# A helical minibinder against 3-demethoxyubiquinol 3-hydroxylase

The starting design is a 91-residue minibinder that lays its first and third helices against a mostly helical surface of an alphaproteobacterial 3-demethoxyubiquinol 3-hydroxylase. All structures here, and all verdicts on binding, are computed rather than measured.

Target sequence: MAATKPLPRPGRPGPSVDAMLRVDHAGEYSAVRIYDGQLAVFGRNPRHAALARMIKHMGEQEQVHLEAFNRLLNEREVRPTVMAPVWHAAGYALGAVTALMGEKAAMACTAAVEEVIDGHYARQEERLRKEDPALADLVAKFRADEQEHRDTAIEHGAKETPGYGLLSAVIKTGCRLAIRISEKI

Starting design: SLEDIKEILRMLPLFFRQAAALVQFILNQKVPETKKIKKIKKKVRKKLKKFKYYLDNFDVDNIDLKKLIDLIKAYLNLFKAVTELNRERAK

This is the structural model for those sequences.
Amino acid sequence: MAATKPLPRPGRPGPSVDAMLRVDHAGEYSAVRIYDGQLAVFGRNPRHAALARMIKHMGEQEQVHLEAFNRLLNEREVRPTVMAPVWHAAGYALGAVTALMGEKAAMACTAAVEEVIDGHYARQEERLRKEDPALADLVAKFRADEQEHRDTAIEHGAKETPGYGLLSAVIKTGCRLAIRISEKI
Amino acid sequence: SLEDIKEILRMLPLFFRQAAALVQFILNQKVPETKKIKKIKKKVRKKLKKFKYYLDNFDVDNIDLKKLIDLIKAYLNLFKAVTELNRERAK
């Protein structure tokens, strides 16, 4: 039997645009923190200079995304998630711990996070095309950067890290959990 | 809403089970070990056993706040021990 969506009803069949903005802001903030954590491990070691420059560049792109969502939250009077202090610490910890596991594990972390974000943005973009085309365009632009980050991480050995399947699964489940929390709170 | 909270709470056991499996994988890796690493691995095994105990006793359909707090504390203690292991291995 084919699974079908319930018939739409007036009102809010899915998360509001405000909730989407709150989640996107939390996601970009967390991404910046993940890269900060990775740089805390790799940034002092000359052996990792090229890797550190690459991670710094990806973090700067996430910072641009974060600033855009900061402006949108202000313009539309949307509060940020109340969980922001938790994401501040957890993102940094995730980045640092996976970097301590090695370059390939840090890249596996990046690939997993960016894959979840890419899928999340894809679903938002589809819905926003009808409800807020300008926001859909912005999400599509940012989505392209996330795809590049994922591809770069894979190119740098993400899938060759020992235990990739388990590490990726833990990170993706954690990211999906964080998204659900940020949508509600 | 109450349904949103239940959805979130159902995801927690999956996340924690996956985390436990990853820690077991890390413990089973065949890498050269110092005396210090062996000592830290014993600590990680002890914390993992305690974490699994609290996880096995967590009932998403009958939430007990004390049990939830104890589970989270056990996770954080395990996380700290694993970080110590990873830091020592990175030397």
């Amino acid at each position: 039997m084919a699974a079908t969506k319930p018939l739409p009803r007036p009102g809010r069949p899915g998360p509001s645009v405000d909730a989407m903005l709150r989640v996107d802001h939390a996601g970009e903030y967390s991404a910046v923190r993940i890269y900060d954590g990775q740089l805390a491990v790799f940034g002092r070691n000359p052996r990792h200079a090229a890797l550190a420059r690459m991670i710094k560049h990806m973090g700067e792109q996430e910072q641009v995304h974060l600033e855009a969502f900061n402006r949108l939250l202000n313009e539309r009077e949307v509060r940020p998630t109340v969980m922001a202090p938790v994401w501040h610490a957890a993102g940094y910890a995730l980045g640092a711990v996976t970097a301590l596991m090695g370059e390939k594990a840090a890249m596996a972390c990046t690939a997993a996070v960016e894959e979840v974000i890419d899928g999340h943005y894809a679903r938002q973009e589809e819905r926003l095309r009808k409800e807020d085309p300008a926001l859909a365009d912005l999400v599509a632009k940012f989505r392209a950067d996330e795809q590049e980050h994922r591809d770069t991480a894979i190119e740098h050995g993400a899938k060759e890290t020992p235990g990739y399947g388990l590490l990726s699964a833990v990170i993706k489940t954690g990211c999906r959990l964080a998204i659900r929390i940020s949508e509600k709170i | 809403s109450l349904e949103d909270i239940k959805e979130i709470l159902r995801m927690l056991p999956l996340f924690f089970r996956q985390a436990a499996a990853l820690v077991q994988f890390i413990l089973n890796q065949k890498v050269p070990e110092t005396k210090k690493i062996k000592k830290i691995k014993k600590k990680v095994r002890k914390k993992l056993k305690k974490f699994k105990y609290y996880l096995d006793n967590f009932d998403v359909d009958n939430i007990d706040l004390k049990k939830l707090i104890d589970l989270i504390k056990a996770y954080l203690n395990l996380f700290k021990a694993v970080t110590e292991l990873n830091r020592e291995r990175a030397k």

Binder helix 1 runs from the target's Lys184 and Arg180, past Leu177, Thr173 and Val170, to a loop at Pro162 and Gly163. Helix 3 rests on the target's Ala93 and Val97. Each mutant of the binder is made from, and compared with, the best design so far, called the reference.

## Along helix 1

Leu14Glu is predicted to weaken binding greatly. The original leucine, in the middle of helix 1, lies against the target's Thr173, whereas the mutant cannot be placed on the target with confidence. A likely reason is the cost of stripping water from a carboxylate where a hydrocarbon side chain used to fit.

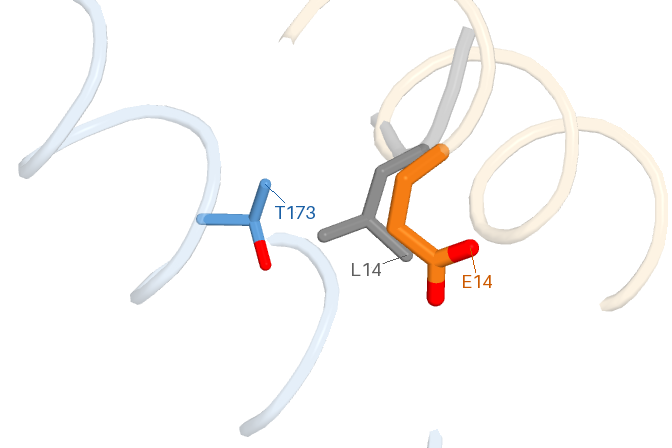
Leu14Glu beside the target's Thr173, with the old side chain in gray, the new one in orange and the target in blue. Each close-up shows one of several predicted models, with close polar atoms joined by dashes; only those that persist from model to model count as bonds in the text.

Phe25Leu is computed to be unfavorable. Near the end of helix 1, the phenylalanine spans the target's Pro162, Gly163 and Leu166, while leucine reaches only Gly163. Hydrophobicity alone seems insufficient here, since a broad ring can cover the proline and the exposed glycine backbone together.

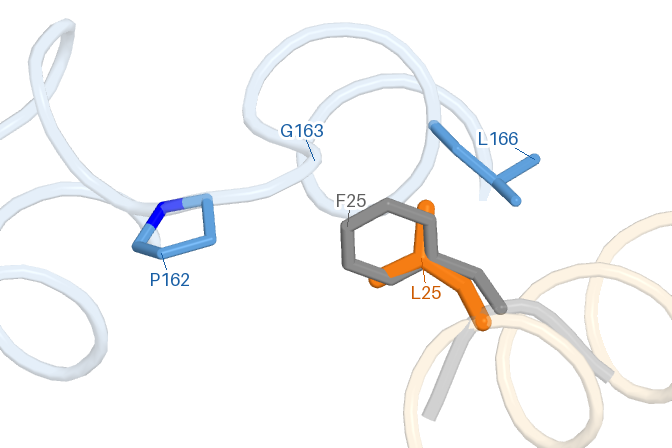
Phe25Leu with the target's Pro162, Gly163 and Leu166.

Gln18Tyr/Thr83Met leaves predicted binding about the same and is not kept. Tyrosine preserves the glutamine's contacts with the target's Ala169 and Val170, but replaces its hydrogen bond to Thr173 with simple packing. On helix 3, methionine retains the target's Val97 and extends to Leu100. The mutations may each be neutral, or they may offset one another.

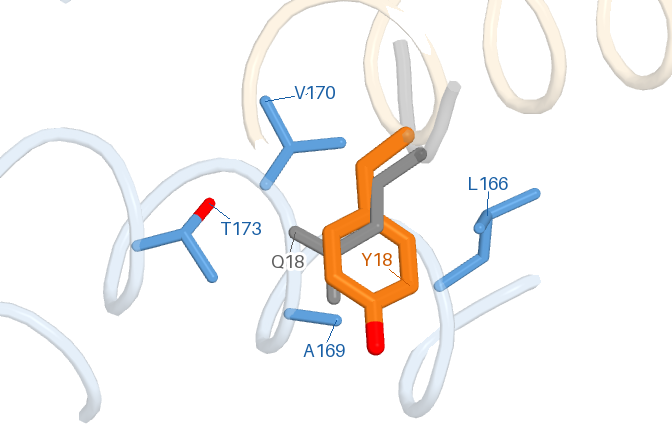
Gln18Tyr among the target's Leu166, Ala169, Val170 and Thr173.

Glu7Leu/Ala19Ser brings a large predicted loss. In the reference, the binder's Glu7 forms a salt bridge with the target's Arg180, and the alanine just grazes the target's Val170. The mutant docks differently, with its leucine on the target's Val41 and its serine hydrogen-bonded to the target's His88. Losing the charge pair or bringing a hydroxyl near a nonpolar surface could each disfavor the original arrangement, and their effects cannot be separated.

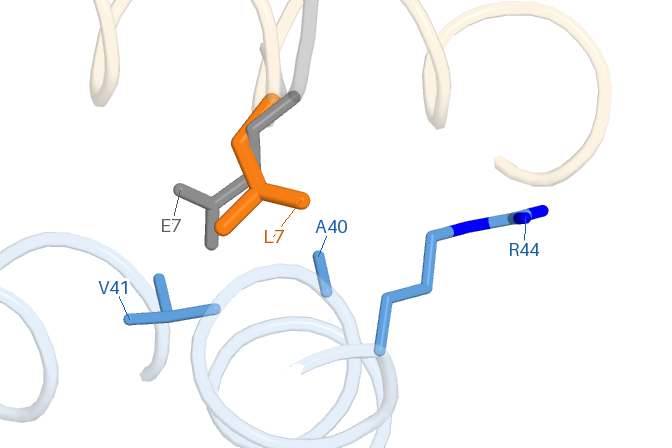
Glu7Leu near the target's Ala40, Val41 and Arg44, with the old binder superimposed on the new pose.

## Helix 3 away from the target

Leu65Ile/Lys73Arg is predicted to strengthen binding, and this mutant becomes the reference. Neither position touches the target consistently, before or after, and elsewhere the binder's Phe25 loses contact with the target's Leu166. The contacts do not explain the gain, and neither mutation can be credited alone.

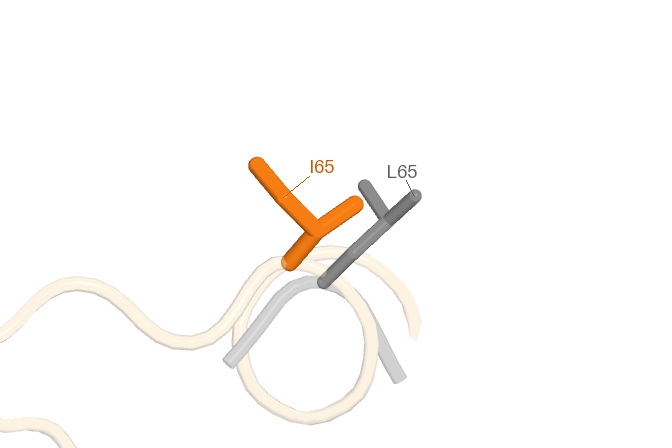
Leu65Ile, with no target residue near enough to be drawn.

## The middle of helix 1

The Phe15Thr mutant is expected to be a much weaker binder. In the reference, the ring lies over the target's Thr173 and Gly174, but with threonine no reliable binding mode emerges. Glycine leaves a hollow in a helix surface, which a large ring can probably fill and a short, polar side chain cannot.

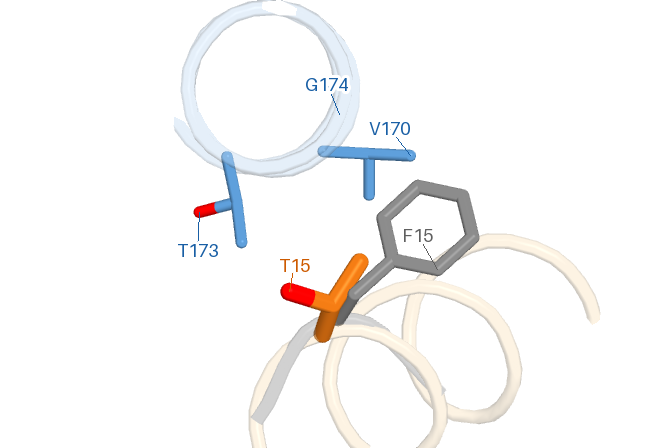
Phe15Thr, overlaid on the earlier design's pose, with the target's Val170, Thr173 and Gly174.

Phe15Val/Ala19Gly is computed to be strongly unfavorable. It removes both the ring over the target's Thr173 and Gly174 and the methyl group near the target's Val170, and the binder's placement becomes uncertain. Valine is nonpolar but may be too short, while glycine tends to destabilize helices. Either change could be responsible.

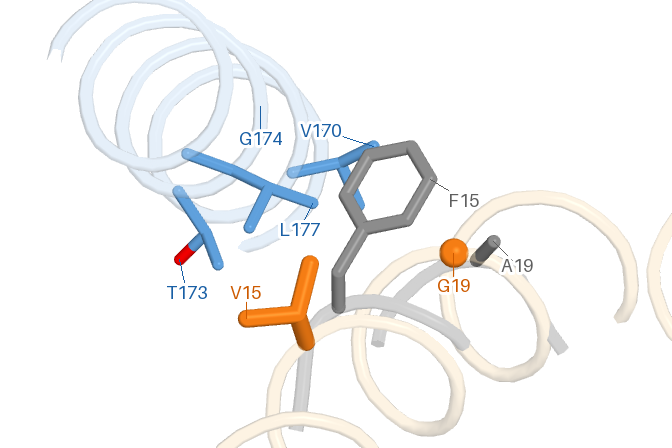
Phe15Val/Ala19Gly, overlaid on the earlier design's pose, with the target's Val170, Thr173, Gly174 and Leu177.

Pro13Leu gives a predicted gain and is carried forward. Neither side chain makes lasting contact with the target, but the binder's neighboring Leu12 now settles against the target's Leu177. Proline lacks the amide hydrogen needed for a helical hydrogen bond, so replacing it plausibly makes helix 1 more regular and presents its binding face better.

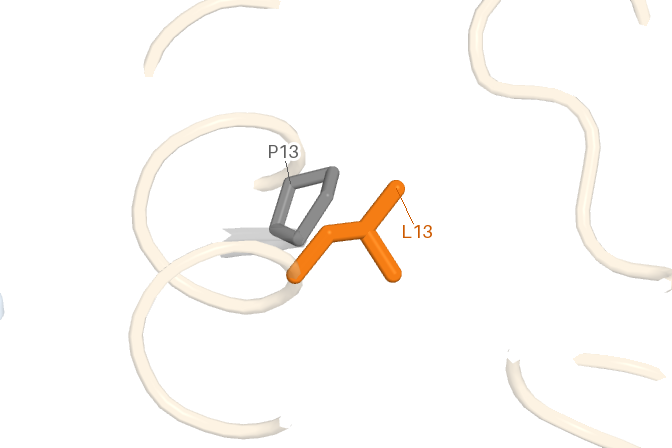
Pro13Leu, with no target residue within drawing distance.

With Leu12Tyr, the design is predicted to bind far more weakly. Tyrosine keeps the leucine's contact with the target's Leu177 and adds Ile181. However, the binder's Asp4, Phe15 and Phe79 lose their packing against the target's Lys184, Thr173 and Ala93, respectively. The bulkier residue appears to prop the surfaces apart, gaining locally at the expense of the wider fit.

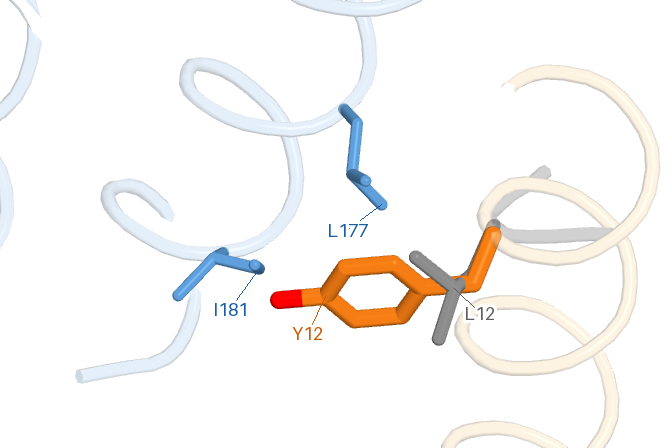
Leu12Tyr against the target's Leu177 and Ile181.

Phe15Met/Phe25His produces a large predicted loss. The reference's rings cover the target's Val170, Thr173 and Gly174 at one site and Pro162 and Gly163 at the other, while the mutant has no dependable pose. Methionine is more flexible than phenylalanine and histidine more polar, so either may be a poor substitute.

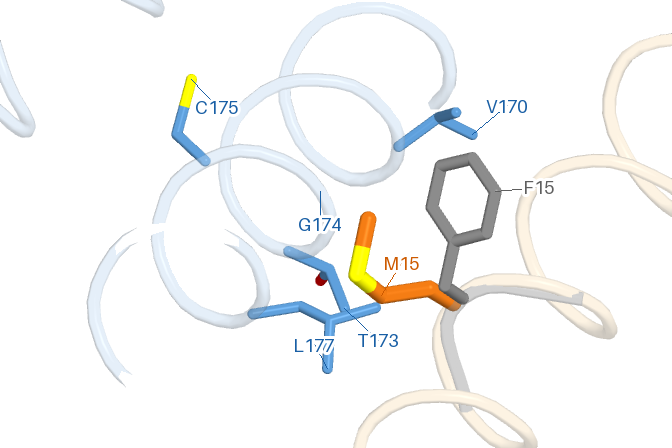
Phe15Met, overlaid on the earlier design's pose, with the target's Val170, Thr173, Gly174, Cys175 and Leu177.

Met11Phe is predicted to weaken binding sharply. Methionine fits among the target's Arg176, Leu177 and Arg180, and phenylalanine no longer reaches Arg176. A flexible chain presumably follows the aliphatic stems of the arginines better than a rigid ring does.

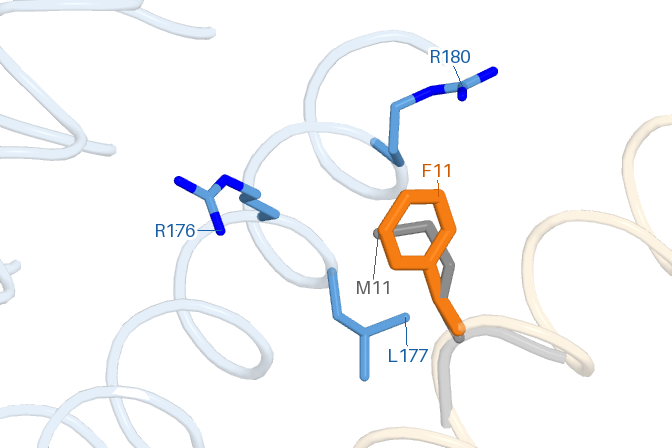
Met11Phe with the target's Arg176, Leu177 and Arg180.

## The ends of helices 3 and 1

Asn86Leu is computed to be favorable and joins the reference. The asparagine, late in helix 3, only brushes the target's Val97, Leu100 and Met101. Leucine packs against Leu100 and Met101, although the binder's Thr83 gives up its contact with the target's Val97. The gain probably comes from covering a nonpolar patch with hydrocarbon in place of an amide that needs hydrogen-bond partners.

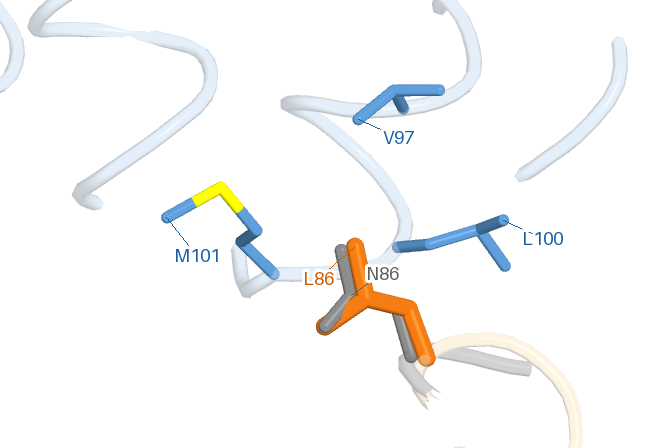
Asn86Leu facing the target's Val97, Leu100 and Met101.

The Phe25Gly/Arg87Asp mutant is expected to be a far weaker binder. Glycine abandons the target's Pro162 and Gly163, while binder position 87 only skims the target's Leu100 as either residue. Loss of the ring would agree with the Phe25Leu result, but the charge reversal may also contribute.

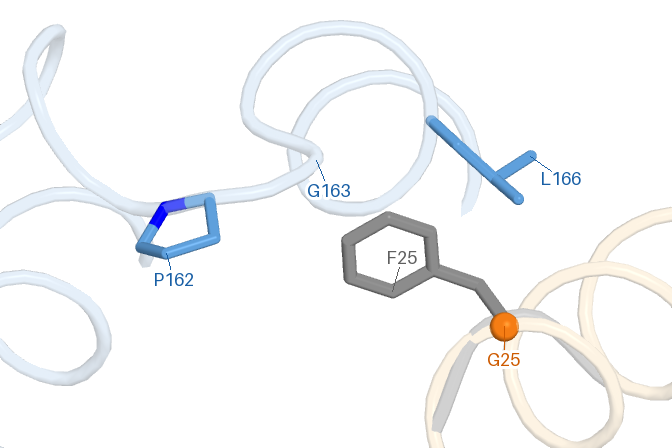
Phe25Gly with the target's Pro162, Gly163 and Leu166.

Gln24Asp is computed to be roughly neutral, so the reference stands. Neither residue at this helix 1 position engages the target steadily, which may be why a new negative charge is tolerated here, unlike at binder position 14.

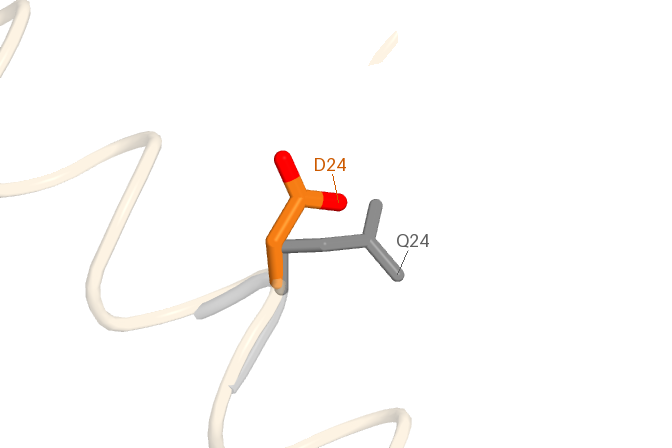
Gln24Asp, with no target residue close enough to show.

Ala20Lys/Gln29Glu makes little difference to predicted binding and is not retained. Binder position 20 has no stable target contact in either form, and position 29, in the loop after helix 1, remains at the fringe of the target's Pro162. Both new charges can probably stay in water.

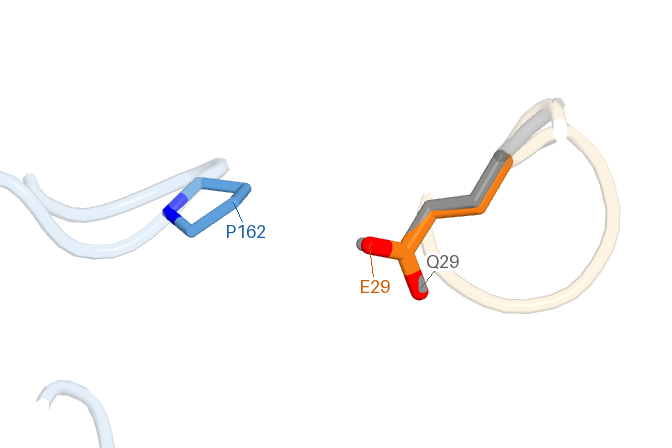
Gln29Glu near the target's Pro162.

Ile26Phe is predicted to bind about as well as the reference, which stays in place. At the end of helix 1, the ring turns a glancing contact with the target's Met101 into closer packing. Added contact at the rim thus need not bring a predicted gain.

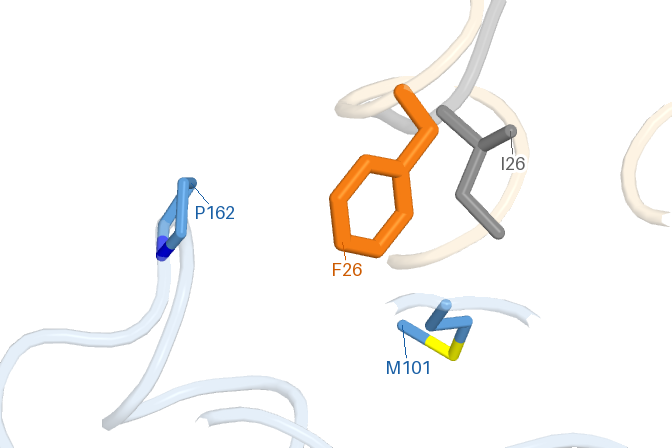
Ile26Phe with the target's Met101 and Pro162.

## The whole interface

The best design carries Pro13Leu/Leu65Ile/Lys73Arg/Asn86Leu. It is predicted to bind much more tightly than the starting design, and its interface is modelled with confidence. Of its new side chains, only Leu86 steadily touches the target.

Final design: SLEDIKEILRMLLLFFRQAAALVQFILNQKVPETKKIKKIKKKVRKKLKKFKYYLDNFDVDNIDIKKLIDLIRAYLNLFKAVTELLRERAK

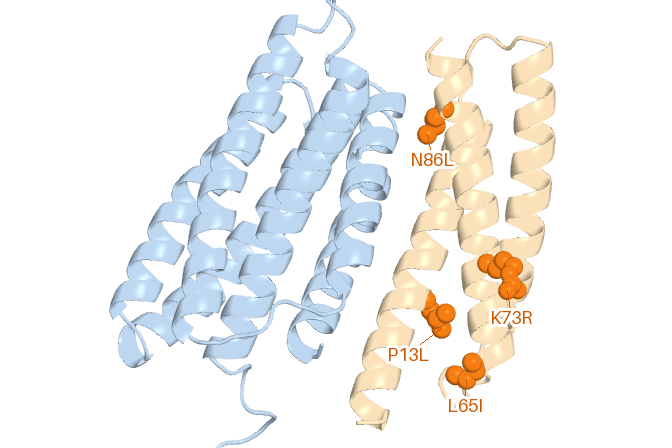
The final complex, with the target in pale blue, the binder in pale orange and the side chains that differ from the start as orange spheres.

The predictions favor a helix with a largely nonpolar face running along the target from Pro162 to Ile181. On the binder, this means flexible methionine at 11, leucines at 12 and 14, and phenylalanines at 15 and 25, over the target's Gly174 and Pro162 loop, respectively. The binder's Ile8, Ala21 and Leu22 complete this face, though they are untested, and its Gln18 offers a hydrogen bond that may be replaceable. At one end, the binder's acidic Asp4 and Glu7 pair with the target's Arg12, Arg180 and Lys184. On helix 3, the predictions favor leucine at 86 against the target's Leu100 and Met101, alongside the binder's Phe79 on the target's Ala93 and Val97.

They disfavor proline at binder position 13, a negative charge at 14, aromatic bulk at 11 or 12, and smaller substitutes for the rings at 15 and 25. Charged substitutions at the peripheral binder positions 20, 24 and 29 appear tolerated, without predicted benefit.